Side-chain substitutions in a minibinder against a Sphingomonadales acetolactate synthase

An isoleucine on a target strand offers a binder both a hydrophobic side chain and a backbone open to hydrogen bonding. Beside it lie leucines and aspartates from a neighboring helix. The target is acetolactate synthase from Sphingomonadales, possibly a single domain of it, and the binder is a 94-residue miniprotein. Every structure here is a prediction, and every statement about binding is inferred from those predictions without measurement.

Target sequence: MTVDRFLIRGVGSLDMPLRVLDLMSLQGATVYRAVIDKEGDDYCVLVEACAQRPQLMVEKIRGMILVSSVEHVL

Starting binder: GSSMSEAKIIFELVKKDGSVEEFPNEFSSEEEAEKALKEYLKVVDRVKKRGLISGSKQVGYRIIVEVSSEEQEEFAKSIIRNMGEELKERLASQ

Structure prediction before any mutation:
């Protein structure tokens, strides 16, 4: 079983990581771990999840207005 | 500290084994604390609906957050810390 790790960064609002987690749930990902942190004036969220279509999920997350970057780490 | 009464919100993190860890957030007035309480409850309800915490309740200025795993505990601590920091920054900038 493979757990994917995503590091998502975006605008300096808690709404960003919360919307990312909402999107991942809507896309059927099983989130095993999430940690929200702040880098300077911006937020990041580290998510460990099992997703059936992780490339599609990354593309959808990158398309969010609040998101500035997505790193997919196995 | 303060030599006069001040308002605070206490997050009570109830862990899987029933132990409790408290995270106080202090405010300069009851008006500020009441505004923060409303915002904190919205966030807590949102993450509960997503299953990122196991339960929650409010008793006055206490917000009880229940977690049933180490992962939920880690998340709960991260959201509690970041909620407090974001709100304090907003209030300081007004």
């Amino acid at each position: 079983m493979t757990v994917d790790r995503f590091l998502i960064r975006g605008v300096g609002s808690l709404d960003m990581p919360l919307r990312v987690l909402d999107l991942m749930s809507l896309q059927g990902a099983t989130v095993y771990r999430a940690v929200i942190d702040k880098e300077g004036d911006d937020y990041c969220v580290l998510v460990e999840a099992c997703a059936q279509r992780p490339q599609l999920m990354v593309e959808k997350i990158r398309g969010m207005i609040l998101v500035s970057s997505v790193e997919h780490v196995l | 500290g303060s030599s006069m009464s001040e308002a605070k919100i206490i997050f009570e993190l109830v862990k899987k084994d029933g132990s409790v860890e408290e995270f106080p957030n202090e405010f300069s007035s009851e008006e500020e604390a009441e505004k923060a309480l409303k915002e904190y409850l919205k966030v807590v309800d949102r993450v509960k609906k997503r299953g990122l915490i196991s339960g929650s309740k409010q008793v006055g200025y206490r917000i009880i957050v229940e977690v049933s795993s180490e992962e939920q505990e880690e998340f709960a601590k991260s959201i509690i810390r970041n909620m407090g920091e974001e709100l304090k920054e907003r209030l300081a900038s007004q």

The binder's first helix faces target L18, D15 and D22, while its second runs along target R33 to K38 and reaches L14 and Y43. Each mutant is built on the working design, the best one so far, and compared with it.

(1) R50M and E74R replace two binder residues that form salt bridges, R50 with target D22 and E74 with target R33. The pair is predicted to diminish binding sharply, and no reliable complex emerges. Methionine cannot pair with D22 and arginine would likely repel R33, but the two effects cannot be separated.

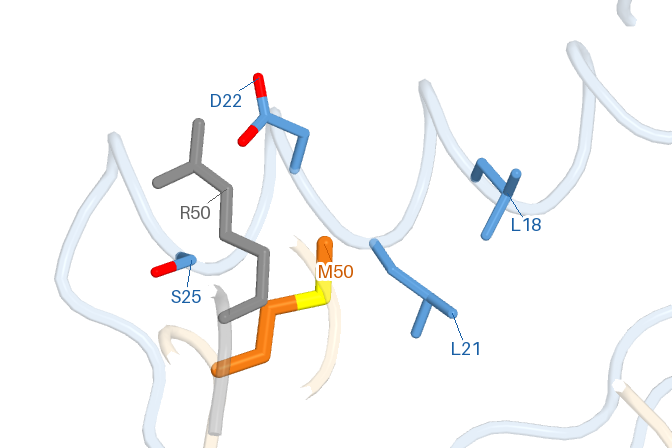
R50M near target L18, L21, D22 and S25, with the old side chain in gray, the new one in orange and target residues in blue. Each close-up shows one of several predicted models, with close polar atoms joined by dashes; only those that persist from model to model count as bonds in the text.

(2) Y61K changes a binder loop residue with no persistent target contact, and I79L changes a second-helix residue resting against target L14. This mutant far outperforms in silico and becomes the working design. K61 also makes no lasting contact, while L79 grazes target L14, L18 and I36. Leucine's shape may suit this hydrophobic patch better, although neither substitution can be credited alone.

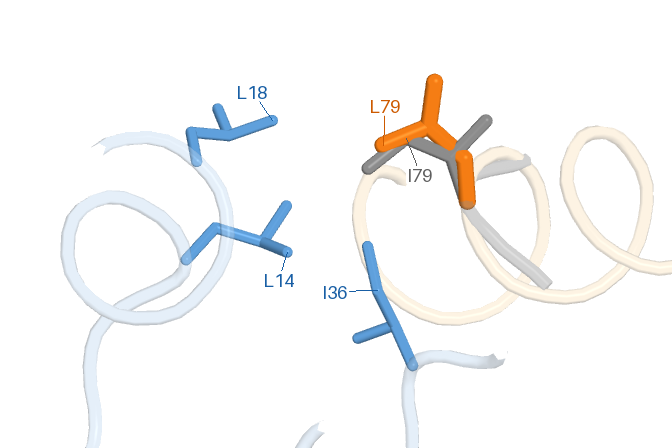
I79L with target L14, L18 and I36.

(3) R46F and N82S come together. Binder R46 bridges target D15 and D22 and lies against L18, close to the like-charged R19; binder N82 touches target I36 and Y43 and hydrogen-bonds to the I36 backbone. The mutant is predicted to bind more weakly. F46 meets L18 and D22 without salt bridges, S82 forms a backbone hydrogen bond with Y43, and binder R50 and E86 lose touch with target S25 and S13, respectively. The missing bridges are a plausible, unisolated cause.

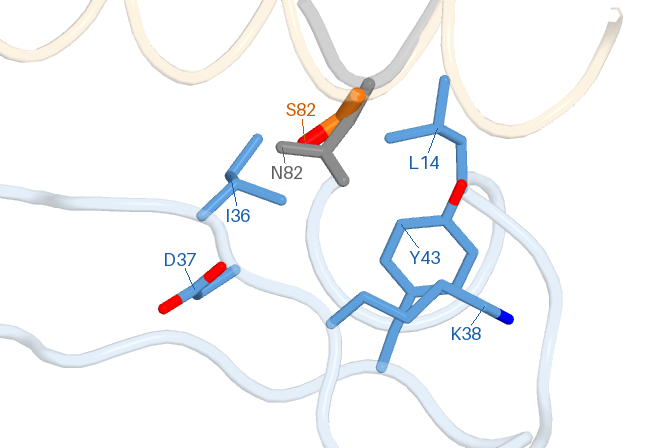
N82S with target I36, D37, K38 and Y43.

(4) N82R alone replaces the same asparagine, with its hydrogen bond to target I36. The substitution is predicted to be tolerated, without gain, and is not kept. R82 still touches I36 and Y43 and adds a salt bridge to target D37, while binder L79 settles against target L14. Either the new contacts offset the lost bond, or that bond contributes little.

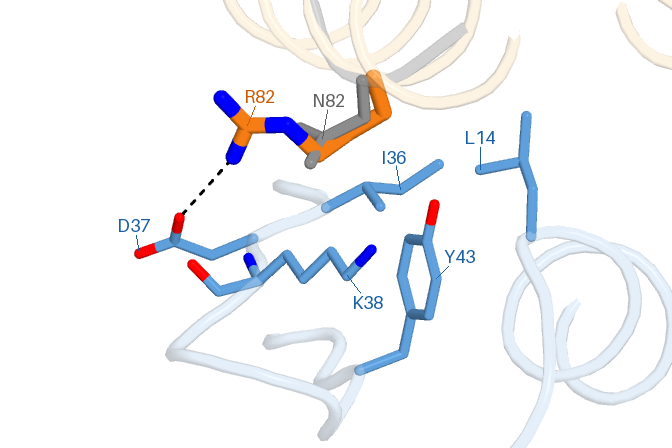
N82R with target I36, D37 and Y43.

(5) L52R alters a binder loop leucine that lies against target L21. It is predicted to be severely damaging, and the binder can no longer be placed with confidence. A charged group is probably a poor partner for L21, and the nearby target R33 may add repulsion.

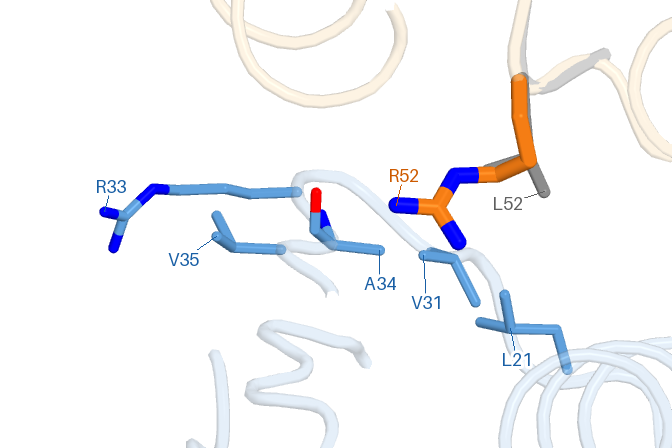
L52R laid onto the earlier design's pose, with target L21, V31 and R33.

(6) E86I replaces a binder glutamate that touches target S13 and L14 and hydrogen-bonds to both the L14 backbone and Y43. The mutant underperforms in silico. I86 retains only the contact with L14, suggesting that a hydrophobic side chain cannot make up for the two hydrogen bonds.

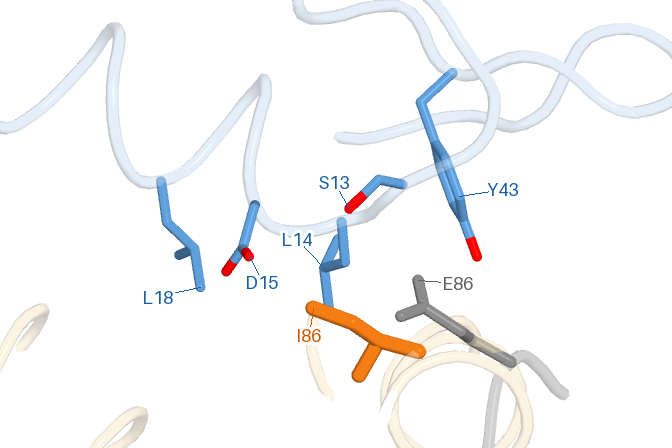
E86I with target S13, L14 and Y43.

(7) S78T adds a methyl group to a binder serine that sits against target V35 and I36 and hydrogen-bonds to the I36 backbone. Binding is predicted to be much weaker. T78 keeps its bond and contact with I36 but loses V35, and binder L52 gains a contact with target V31. The branched side chain may crowd the strand and shift the binder.

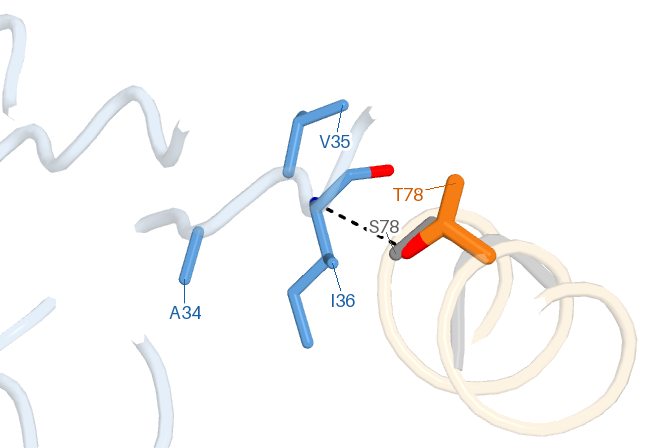
S78T with target A34, V35 and I36.

(8) N82A trims the binder asparagine that contacts target I36 and Y43. The substitution is predicted to boost binding and enters the working design. A82 only brushes target L14, I36 and K38, but binder E85 and E86 now reach K38. The asparagine's hydrogen bond therefore appears dispensable, and a small, helix-favoring alanine may let its neighbors approach the target.

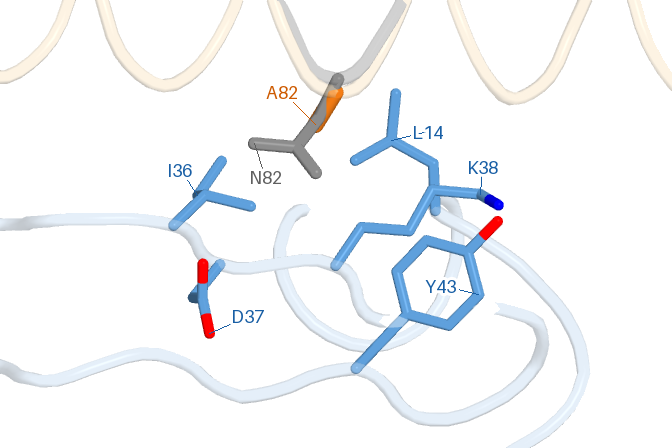
N82A with target L14, I36 and K38.

(9) V14I enlarges a residue in the binder's first strand that has no regular contact with the target. Predicted binding is essentially unchanged, and valine stays. Isoleucine likewise remains off the interface, consistent with a neutral, conservative exchange.

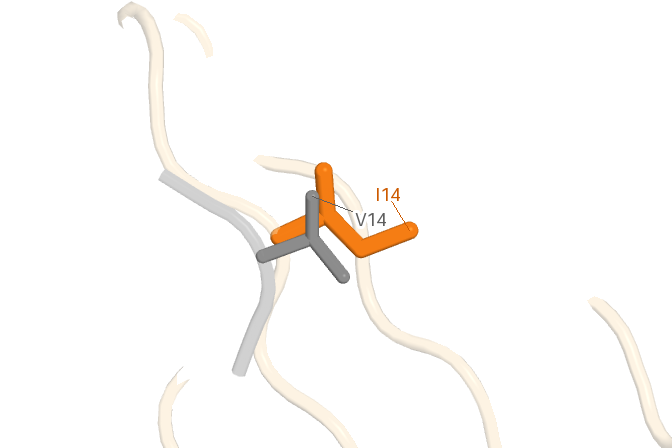
V14I, with no target residue near enough to be drawn.

(10) F75Y is combined with E86I. Binder F75 lies against target L21, A34 and I36, while binder E86 touches target K38 and hydrogen-bonds to Y43 and the L14 backbone. The mutant underperforms badly in silico, with no trustworthy binding mode. E86I was already unfavorable on an earlier working design; a tyrosine hydroxyl among nonpolar residues may add to the cost, though this is not tested separately.

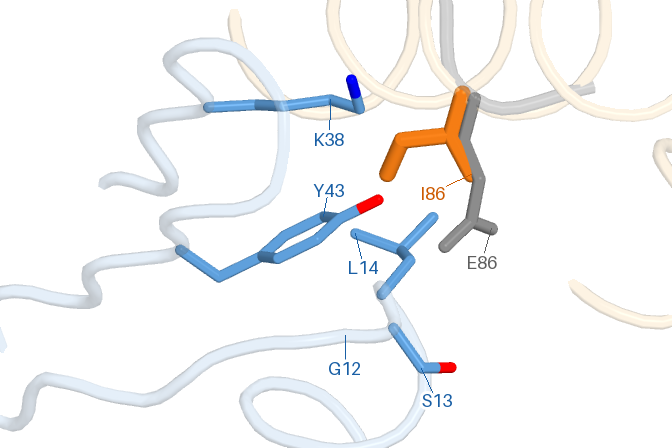
E86I laid onto the earlier design's pose, with target L14, K38 and Y43.

(11) S68E puts a negative charge on a binder loop that does not consistently touch the target at this position. The mutant performs about the same in silico and is not adopted. E68 finds no target partner either, which probably explains the indifference.

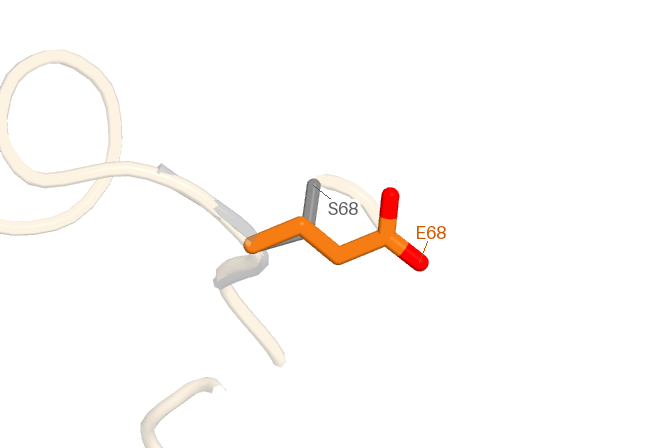
S68E, with no target residue within drawing range.

(12) L79R replaces the binder leucine that now contacts target I36. It is predicted to diminish binding greatly, leaving no dependable model of the complex. Arginine would bring a long, charged side chain into the patch formed by target L14, L18 and I36, where leucine and isoleucine are both accommodated.

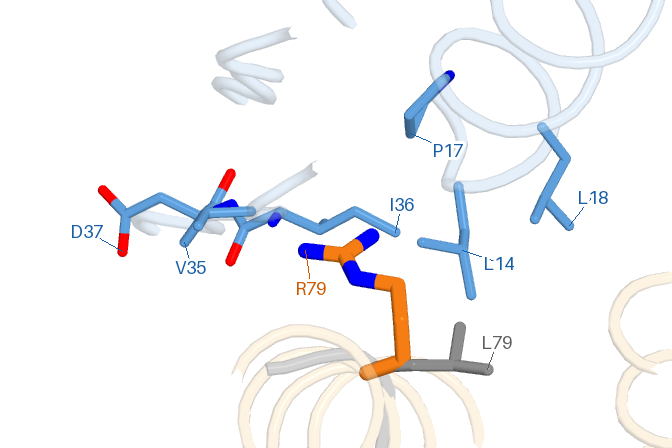
L79R laid onto the earlier design's pose, with target L14, L18 and I36.

(13) Y40A removes an aromatic ring from the binder's first helix, at a position without sustained target contact. The change is predicted to be advantageous and is carried into the working design. A40 also stays off the interface, and binder E71 loses a contact with target R33. The contacts do not explain the gain; an effect on the binder's own fold is possible.

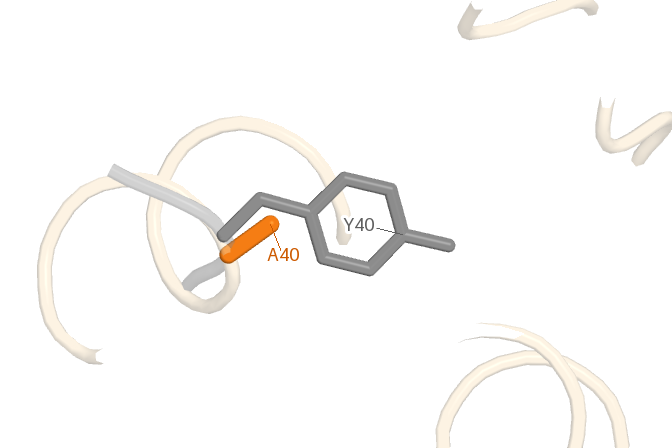
Y40A, with no target residue close enough to appear.

(14) E86K reverses the charge of the binder glutamate that lies against target L14 and K38 and hydrogen-bonds to Y43 and the L14 backbone. The mutant is predicted to bind far more weakly. K86 only skims L14 and Y43, and binder R46 is no longer close to target R19. Lysine cannot accept the hydrogen bonds, and its charge is likely unwelcome beside K38.

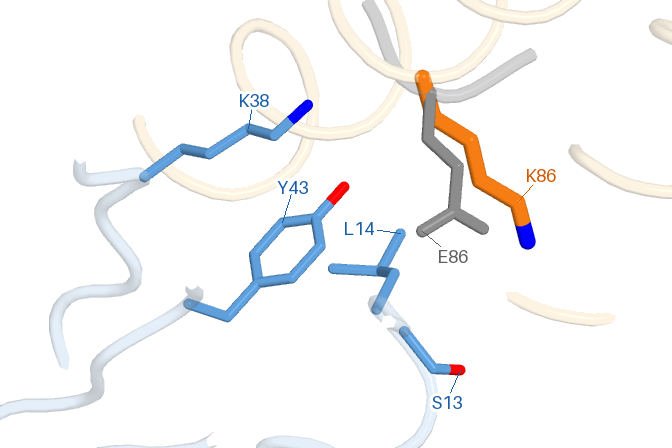
E86K with target L14, K38 and Y43.

(15) E86D shortens that same glutamate, the partner of target L14, K38 and Y43, by one carbon. It is predicted to be tolerated with no improvement, so glutamate remains. D86 keeps the L14 and K38 contacts and the Y43 hydrogen bond, although the backbone bond disappears and binder L79 loses touch with L14. Alongside the isoleucine and lysine results, this suggests that the carboxylate matters more than its exact reach.

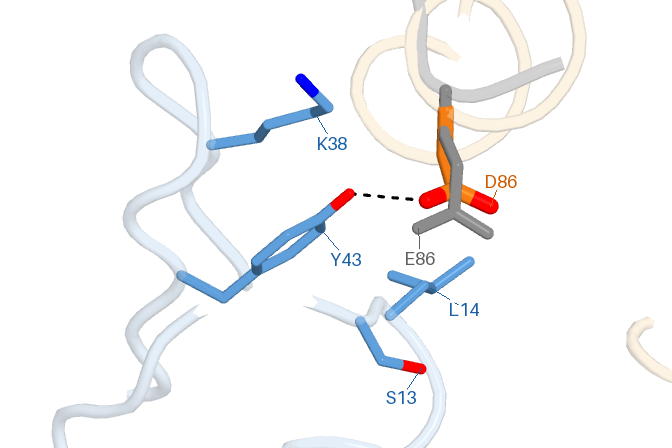
E86D with target L14, K38 and Y43.

(16) F75W enlarges the binder ring that meets target L21, A34 and I36, while E85R reverses the charge of a binder residue touching target K38. Together they are predicted to be strongly damaging. W75 contacts the same three residues, and R85 puts a like charge against K38. Binder L79 and E86 lose their contacts with target L14 and K38, respectively. Bulk, repulsion or both could be responsible.

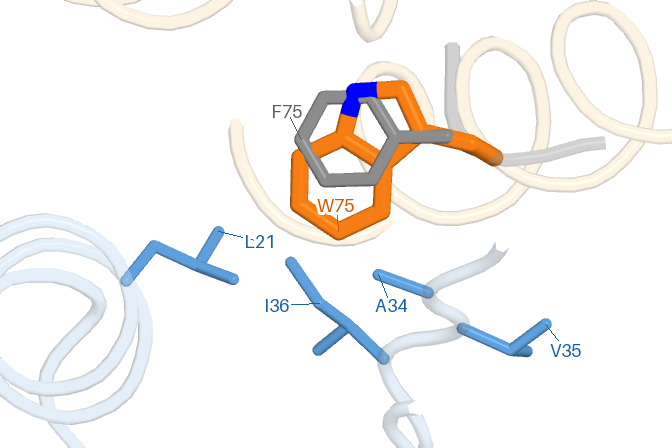
F75W with target L21, A34 and I36.

(17) S78A removes the hydroxyl from the binder serine that contacts target V35 and bonds to the I36 backbone. The mutant underperforms by a wide margin in silico. A78 loses the bond and only grazes I36. Binder L79 lets go of I36, and E85 and E86 of target K38, while binder E71 and A82 gain contacts with target R33 and Y43, respectively. Given the threonine result, this position seems to need both a hydroxyl and a small size.

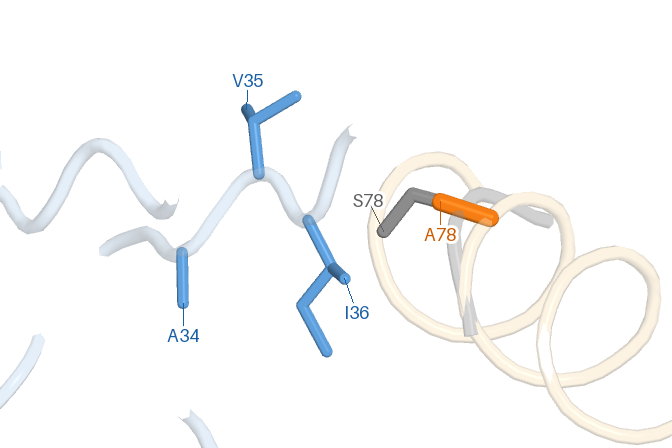
S78A with target A34, V35 and I36.

The best design is mutant 13, which carries Y40A, Y61K, I79L and N82A. It is predicted to bind much more tightly than the starting binder, and its interface is modelled with confidence.

Final binder: GSSMSEAKIIFELVKKDGSVEEFPNEFSSEEEAEKALKEALKVVDRVKKRGLISGSKQVGKRIIVEVSSEEQEEFAKSLIRAMGEELKERLASQ

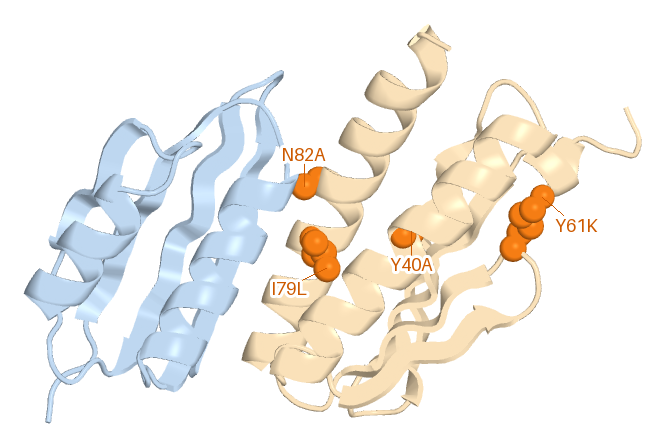
The final complex, with the target in pale blue, the binder in pale orange and side chains that differ from the start as orange spheres.

The predictions favor a hydrophobic center, with binder V43, L52, F75, L79 and M83 covering target L14, L18, L21, A34 and I36. Arginine at binder position 52 or 79 is strongly disfavored. Phenylalanine is the safest choice at 75, although its larger replacements appear only in double mutants. Along the target strand, the models prefer serine at binder position 78, bonded to the I36 backbone, over threonine or alanine. Alanine does best at 82, where an added salt bridge brings no net gain.

Around this center, the predictions favor complementary charge. Binder position 86 wants an acidic side chain that can bond to target Y43, rather than isoleucine or lysine. Binder R46 and R50 pair with the target's D15 and D22 patch, E74 pairs with target R33, and E85 and E89 face target K38, though support for these comes only from modelled contacts and combined substitutions. Positive charge facing R33 or K38 is best avoided.